# Side-chain changes in a minibinder against a DUF7344 protein

The surface covered by this binder was mainly one helical stretch of a DUF7344 domain-containing protein from Natrialbaceae. It ran from glutamate, glutamine and arginine at one end, past a pair of threonines, to isoleucine and histidine at the other. All structures and outcomes here were computed, and none was checked by experiment.

Target sequence: MERADCTLDDIYELLSESRRRYILYYFLDNEHANVEGLSLQIAAWELDSTVDVVTEERKQRVTTSLIHSHLPKLADYGLIEYDGRTGDVVATDELDDVCDTIARARRAEDDVTITGSSTESVLYSEPLTSSSRPSQ

Starting binder, 85 residues: SSEEEFEADLEILIDYFIELLRILKKKELSEADKERAREAMRRLALYLKKYNASEEFIRFLLNEVAKLNPEMAEEFREILREILQ

Predicted structure:
Amino acid sequence: MERADCTLDDIYELLSESRRRYILYYFLDNEHANVEGLSLQIAAWELDSTVDVVTEERKQRVTTSLIHSHLPKLADYGLIEYDGRTGDVVATDELDDVCDTIARARRAEDDVTITGSSTESVLYSEPLTSSSRPSQ
Amino acid sequence: SSEEEFEADLEILIDYFIELLRILKKKELSEADKERAREAMRRLALYLKKYNASEEFIRFLLNEVAKLNPEMAEEFREILREILQ
Repeated sequence: MERADCTLDDIYELLSESRRRYILYYFLDNEHANVEGLSLQIAAWELDSTVDVVTEERKQRVTTSLIHSHLPKLADYGLIEYDGRTGDVVATDELDDVCDTIARARRAEDDVTITGSSTESVLYSEPLTSSSRPSQ
Repeated sequence: SSEEEFEADLEILIDYFIELLRILKKKELSEADKERAREAMRRLALYLKKYNASEEFIRFLLNEVAKLNPEMAEEFREILREILQ
């Protein structure tokens, strides 16, 4: 059943801003993020490129907007938990209850992007600039 | 609309913040550099007042400035005290 605290109108409001869309799409495939990592991925996504071309200034622009606006808003709707001290972001059970709606939005956006651009989706991947996991 | 005004003002705030950080990254600050930094700080403070910014966001901005220049961070605190009251 749908979650109790987030209506369809709420979901569409959250999806109206591209950086919030990226965050919600990211959490369809992931349960945890850090603000710095999200900022790099969003900046790379906006540049239609990889994280290695992201400047510190662009990363800082994205970080500032996430901390001031987007993460608090998503947390207010109960879809994530955000710890401002550590920068940790965790998906909630509430996000699972609306994941089908978010997934349909992602598919629709991917269809428009593919039609209007030939960009292959490397979206929602963790940055490659940090060390890889040793056991893999 | 008020949401459109918020988004436009946020972009302006981010521009001032990035300019402030760029100035403070210089090895030595001229008096002109310091005055440019103070102007950016005043612009940031006015935005923070207009939108009743959270203490957490204000602390974030101060900490970023302090990482680059603790003396200018003290000046920022003074400007914030003057404008936000």

The binder's first helix lay along the target from Glu57 to His68, its third helix sat alongside, and its second supplied a hydrogen bond from Tyr47 to target His68. Each variant was made from the best design so far, called the baseline, and compared with it.

## 1. L10F

Leu10, in the binder's first helix, rested against target His68. Against the baseline, the L10F variant won on predicted affinity by a wide margin and was carried forward.

Phe10 kept the His68 contact and also reached target Thr64 and Ser65, although binder Ile14 lost its contact with Thr64. The broad ring probably covered surface that leucine had left open.

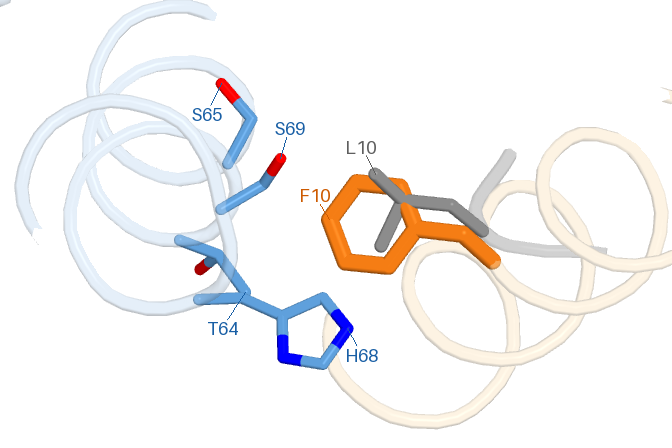
L10F beside target Thr64, Ser65, His68 and Ser69, with the old side chain in gray, the new one in orange and target residues in blue. These views use one predicted model apiece and draw its polar contacts as dashes; only those that persist from model to model count as bonds in the text.

## 2. F57M

In the L10F baseline, Phe57 of the binder's third helix sat against target Thr64, Ile67 and His68. The prediction for F57M was a severe impairment of binding.

The variant could not be placed reliably on the target. Methionine is hydrophobic but flexible, so it may have been a poor substitute for a flat, rigid ring.

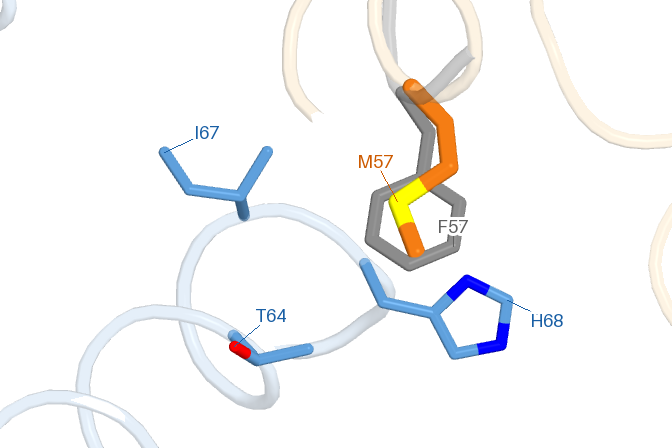
F57M laid onto the baseline's pose, with target Thr64, Ile67 and His68.

## 3. F57I

Here a branched aliphatic side chain replaced the binder's Phe57 ring beside target Thor64, Ile67 and His68. The F57I variant showed much poorer predicted binding.

No trustworthy arrangement of the complex emerged. Isoleucine carries its bulk near the backbone and probably could not span the same patch, which suggested that hydrophobicity alone was insufficient.

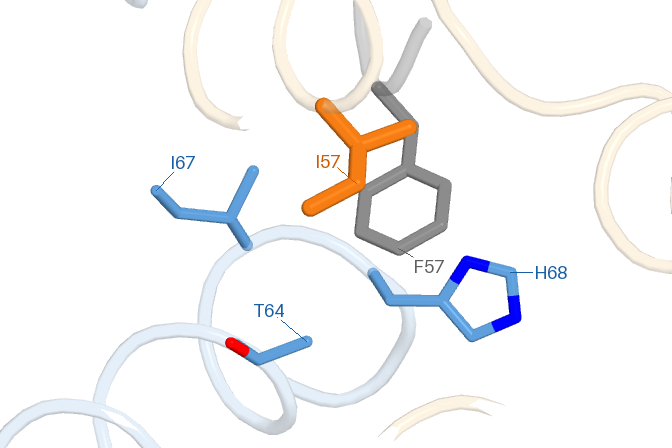
F57I next to target Thor64, Ile67 and His68.

## 4. F57S

This mutation put a small, polar serine where binder Phe57 had covered target Thor64, Ile67 and His68. In the model, the F57S variant showed sharply reduced binding to the target.

Its position was too uncertain for contacts to be read. Removing the ring likely left a gap that a short hydroxyl side chain could not fill.

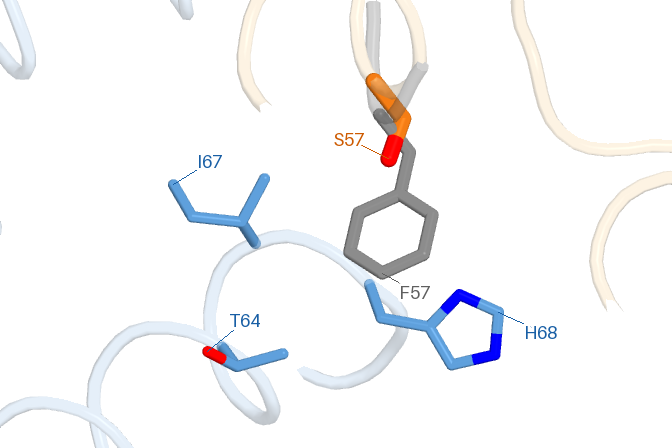
F57S superimposed on the baseline's pose, beside target Thor64, Ile67 and His68.

## 5. R59Q

Arg59, in the binder's third helix, had no consistent contact with the target. Under R59Q, the interface was predicted to become weaker, so arginine stayed.

Gln59 had no lasting target partner either, and the contacts did not explain the loss. An effect on overall charge or on the binder's own helix was possible.

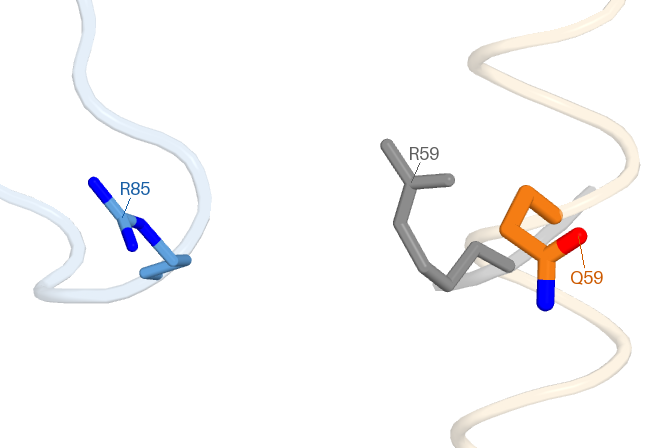
R59Q shown with target Arg85.

## 6. F57N

Asparagine brought a short amide to the site where binder Phe57 met target Thor64, Ile67 and His68. The computed binding outlook for F57N was strongly negative.

The model did not settle on a binding mode. An amide is planar, but it is much smaller than a phenyl ring and costly to bury without hydrogen-bond partners, so it probably could not reproduce the packing.

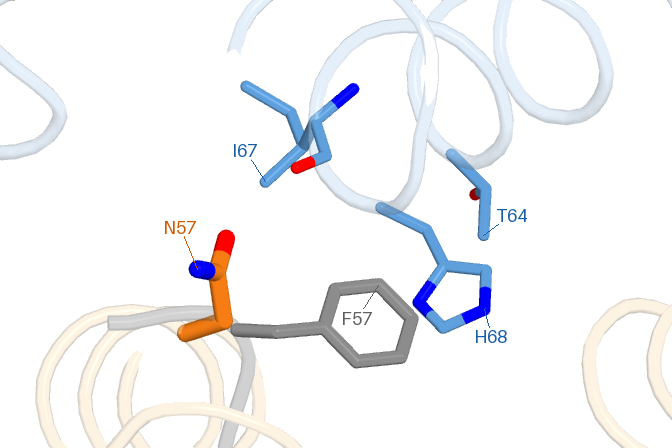
F57N placed on the baseline's pose, with target Thor64, Ile67 and His68.

## 7. E64R

Glu64, in the binder's third helix, had hydrogen-bonded to target Gln60 in the starting design but only grazed it in the baseline. Against that baseline, the E64R variant lost heavily on predicted affinity.

Arg64 nevertheless formed a salt bridge with target Glu36 and a hydrogen bond to target Gln60, so the contacts did not account for the result. Giving up the negative charge may have cost more than these polar pairings returned.

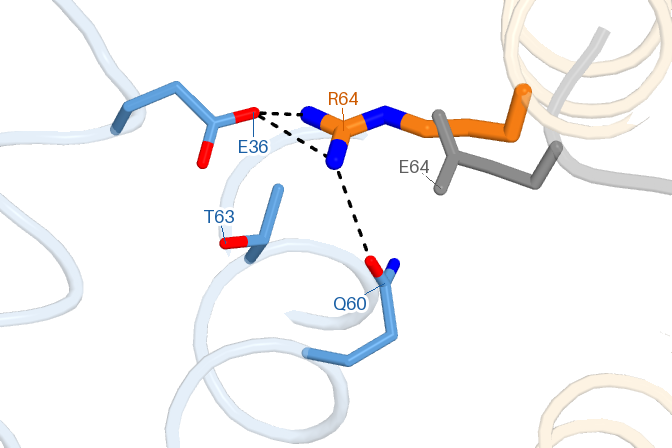
E64R with target Glu36, Gln60 and Thr63.

## 8. F57Q

Glutamine, with its longer amide side chain, replaced binder Phe57 over target Thor64, Ile67 and His68. For F57Q, the model pointed to a major impairment.

There was no dependable bound structure to inspect. With methionine, isoleucine, serine and asparagine also faring badly, the simplest inference was that this patch favored the size and flat face of an aromatic ring.

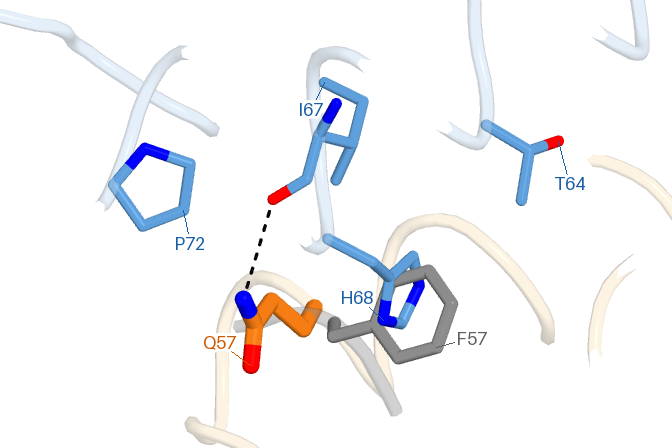
F57Q alongside target Thor64, Ile67, His68 and Pro72.

## 9. E64T

Binder Glu64, in marginal contact with target Gln60, became a shorter, neutral threonine. The E64T variant showed far poorer computed binding.

The threonine still just brushed Gln60, while binder Glu56 gained a contact with target Tyr82. Neither observation explained the drop. As with arginine, loss of the carboxylate was a possible cause, and threonine is also less suited to a helix.

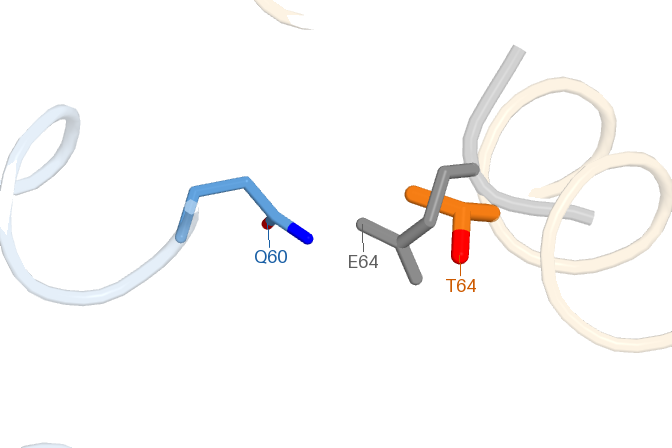
E64T near target Gln60.

## 10. I14L

Ile14, in the binder's first helix, leaned on target Arg61. The I14L variant showed improved predicted binding to the target, making L10F/I14L the baseline.

Leu14 held on to Arg61 and regained the contact with target Thor64 that had disappeared with L10F. Leucine is the same size as isoleucine but branches farther from the backbone, which probably fitted better next to binder Phe10.

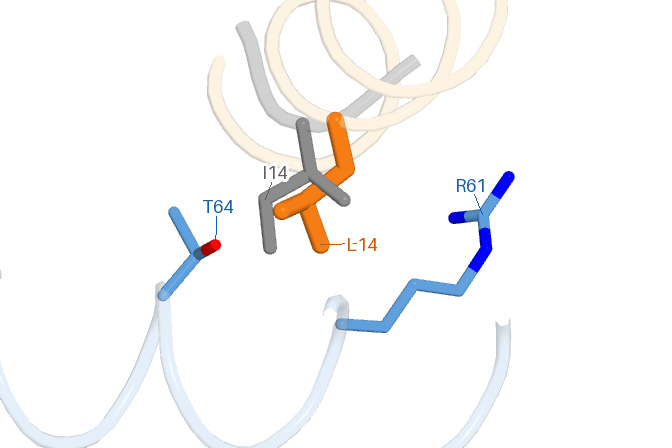
I14L against target Arg61 and Thr64.

## 11. L21A

Farther along the binder's first helix, Leu21 lay against target Gln60. Under L21A, the interface was expected to become much weaker.

The model offered no convincing placement for this variant. Alanine suits helices well, so the likelier problem was lost bulk, since a methyl group would struggle to reach the glutamine as leucine had.

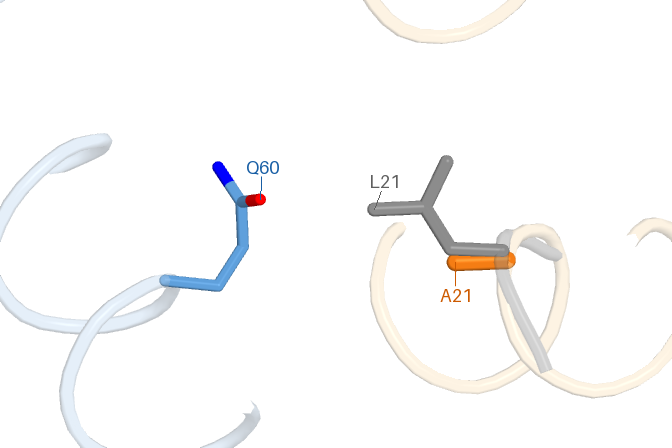
L21A overlaid on the baseline's pose, with target Gln60.

## 12. I18N

Ile18, in the binder's first helix, nestled among target Glu57, Gln60 and Arg61. The modelled binding outlook for I18N was very unfavorable.

How the variant would sit on the target remained unresolved. Those target residues have polar tips but hydrocarbon stems, and isoleucine probably packed against the stems in a way that asparagine could not.

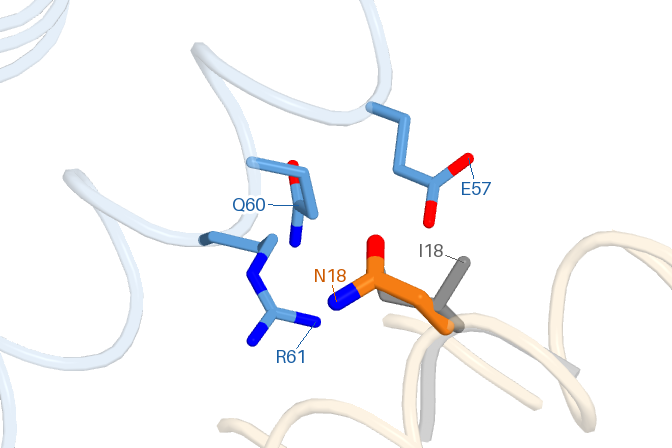
I18N among target Glu57, Gln60 and Arg61.

## 13. I18R

A long, positively charged arginine replaced binder Ile18 amid target Glu57, Gln60 and Arg61. Against the baseline, the I18R variant lost by a large margin on predicted affinity.

Arginine could in principle pair with Glu57, but no reliable complex supported that. Together with I18N, the result suggested a need for compact nonpolar packing, and repulsion from target Arg61 may have added to the cost.

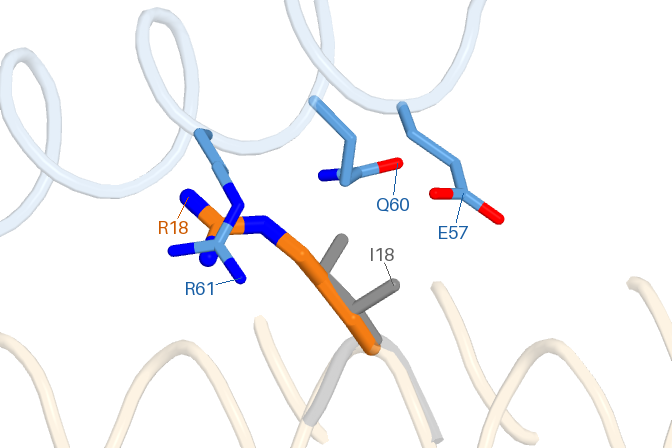
I18R laid onto the baseline's pose, with target Glu57, Gln60 and Arg61.

## 14. E64I

This mutation swapped binder Glu64, which skimmed target Gln60, for hydrophobic isoleucine. The expected effect of E64I on binding was a large impairment.

The bound arrangement was uncertain. Positive, neutral polar and nonpolar replacements had now all done badly, so glutamate may have mattered through its charge or its support of the helix more than through direct contact.

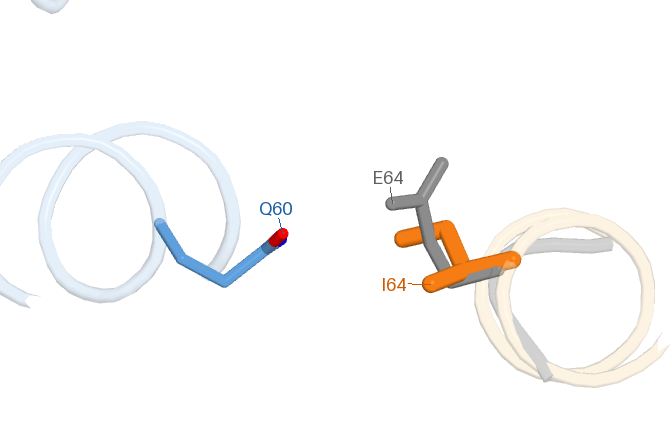
E64I superimposed on the baseline's pose, near target Gln60.

## 15. L13K

Leu13, in the binder's first helix, made only glancing contact with target Thor64. The L13K variant showed much poorer binding in the model.

The binder shifted on the target, Lys13 lightly touched target Tyr12, and the salt bridge between binder Glu11 and target Arg61 was lost. Leucine may have helped hold the binding helices in position, a job poorly suited to a charged side chain.

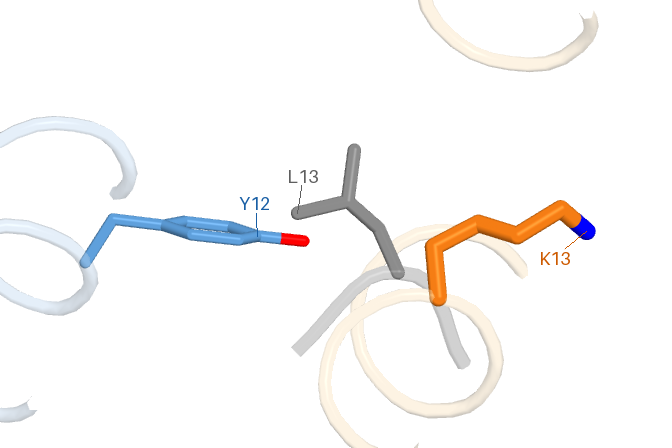
L13K with target Tyr12, showing the earlier binder laid onto the new pose.

## 16. F6Q

Phe6, near the start of the binder's first helix, rested on target His68. The F6Q variant showed improved computed binding to the target, and the mutation was kept.

Gln6 scarcely reached His68, and the salt bridge from binder Glu11 to target Arg61 disappeared, so the contacts did not explain the gain. A polar residue may simply have suited this edge of the interface, with binder Phe10 and Phe57 already covering the histidine.

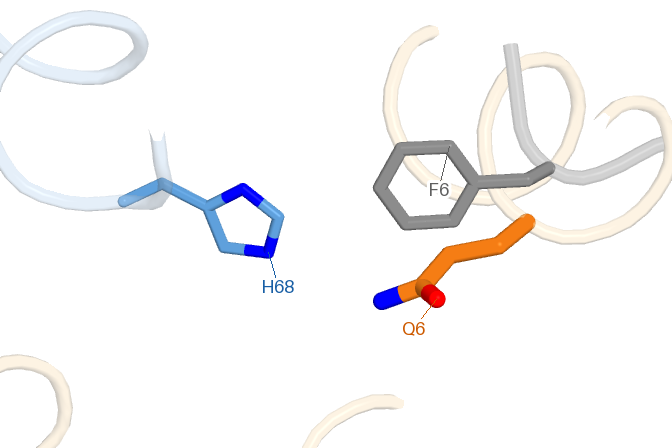
F6Q beside target His68.

## The best design and what the predictions favored

The best design overall was F6Q/L10F/I14L, which was predicted to bind far better than the starting design and had a confidently modelled interface.

Final sequence: SSEEEQEADFEILLDYFIELLRILKKKELSEADKERAREAMRRLALYLKKYNASEEFIRFLLNEVAKLNPEMAEEFREILREILQ

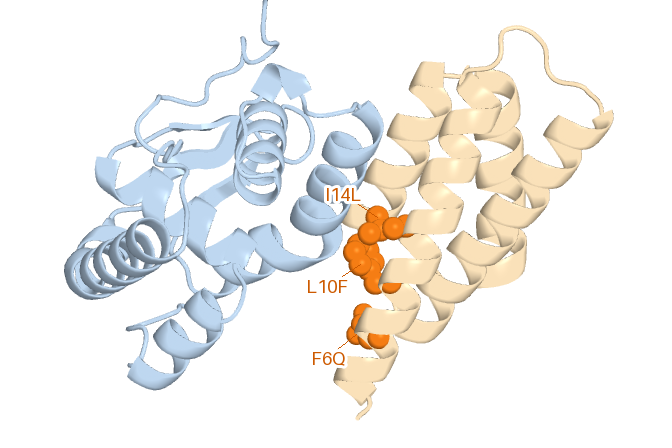
The whole final complex, with the target in pale blue, the binder in pale orange and the F6Q/L10F/I14L side chains as orange spheres.

Although this target surface was largely polar, the predictions favored covering it with well-fitted nonpolar side chains. Around target Thr64 and His68 they preferred aromatic rings at binder positions 10 and 57, with leucine at 14 spanning target Arg61 and Thor64. Around target Gln60 they favored the aliphatic bulk of binder Ile18 and Leu21. At the edge, glutamine did better than phenylalanine at binder position 6.

Other contacts came from positions that were never varied, so their individual worth remained unknown. Binder Phe17 covered target Gln60 and Thor64, and binder Phe60 lay on target Thr63, Thr64 and Ile67. Binder Asp15 and Arg22 formed salt bridges with target Arg61 and Glu57, respectively, while binder Tyr47 and Glu56 hydrogen-bonded to target His68 and Tyr82.

On the binder, the predictions argued against removing the ring at 57, putting polar or charged residues at 18, trimming 21 to alanine or placing lysine at 13. They also favored keeping Arg59 and Glu64, even though neither made much direct contact with the target.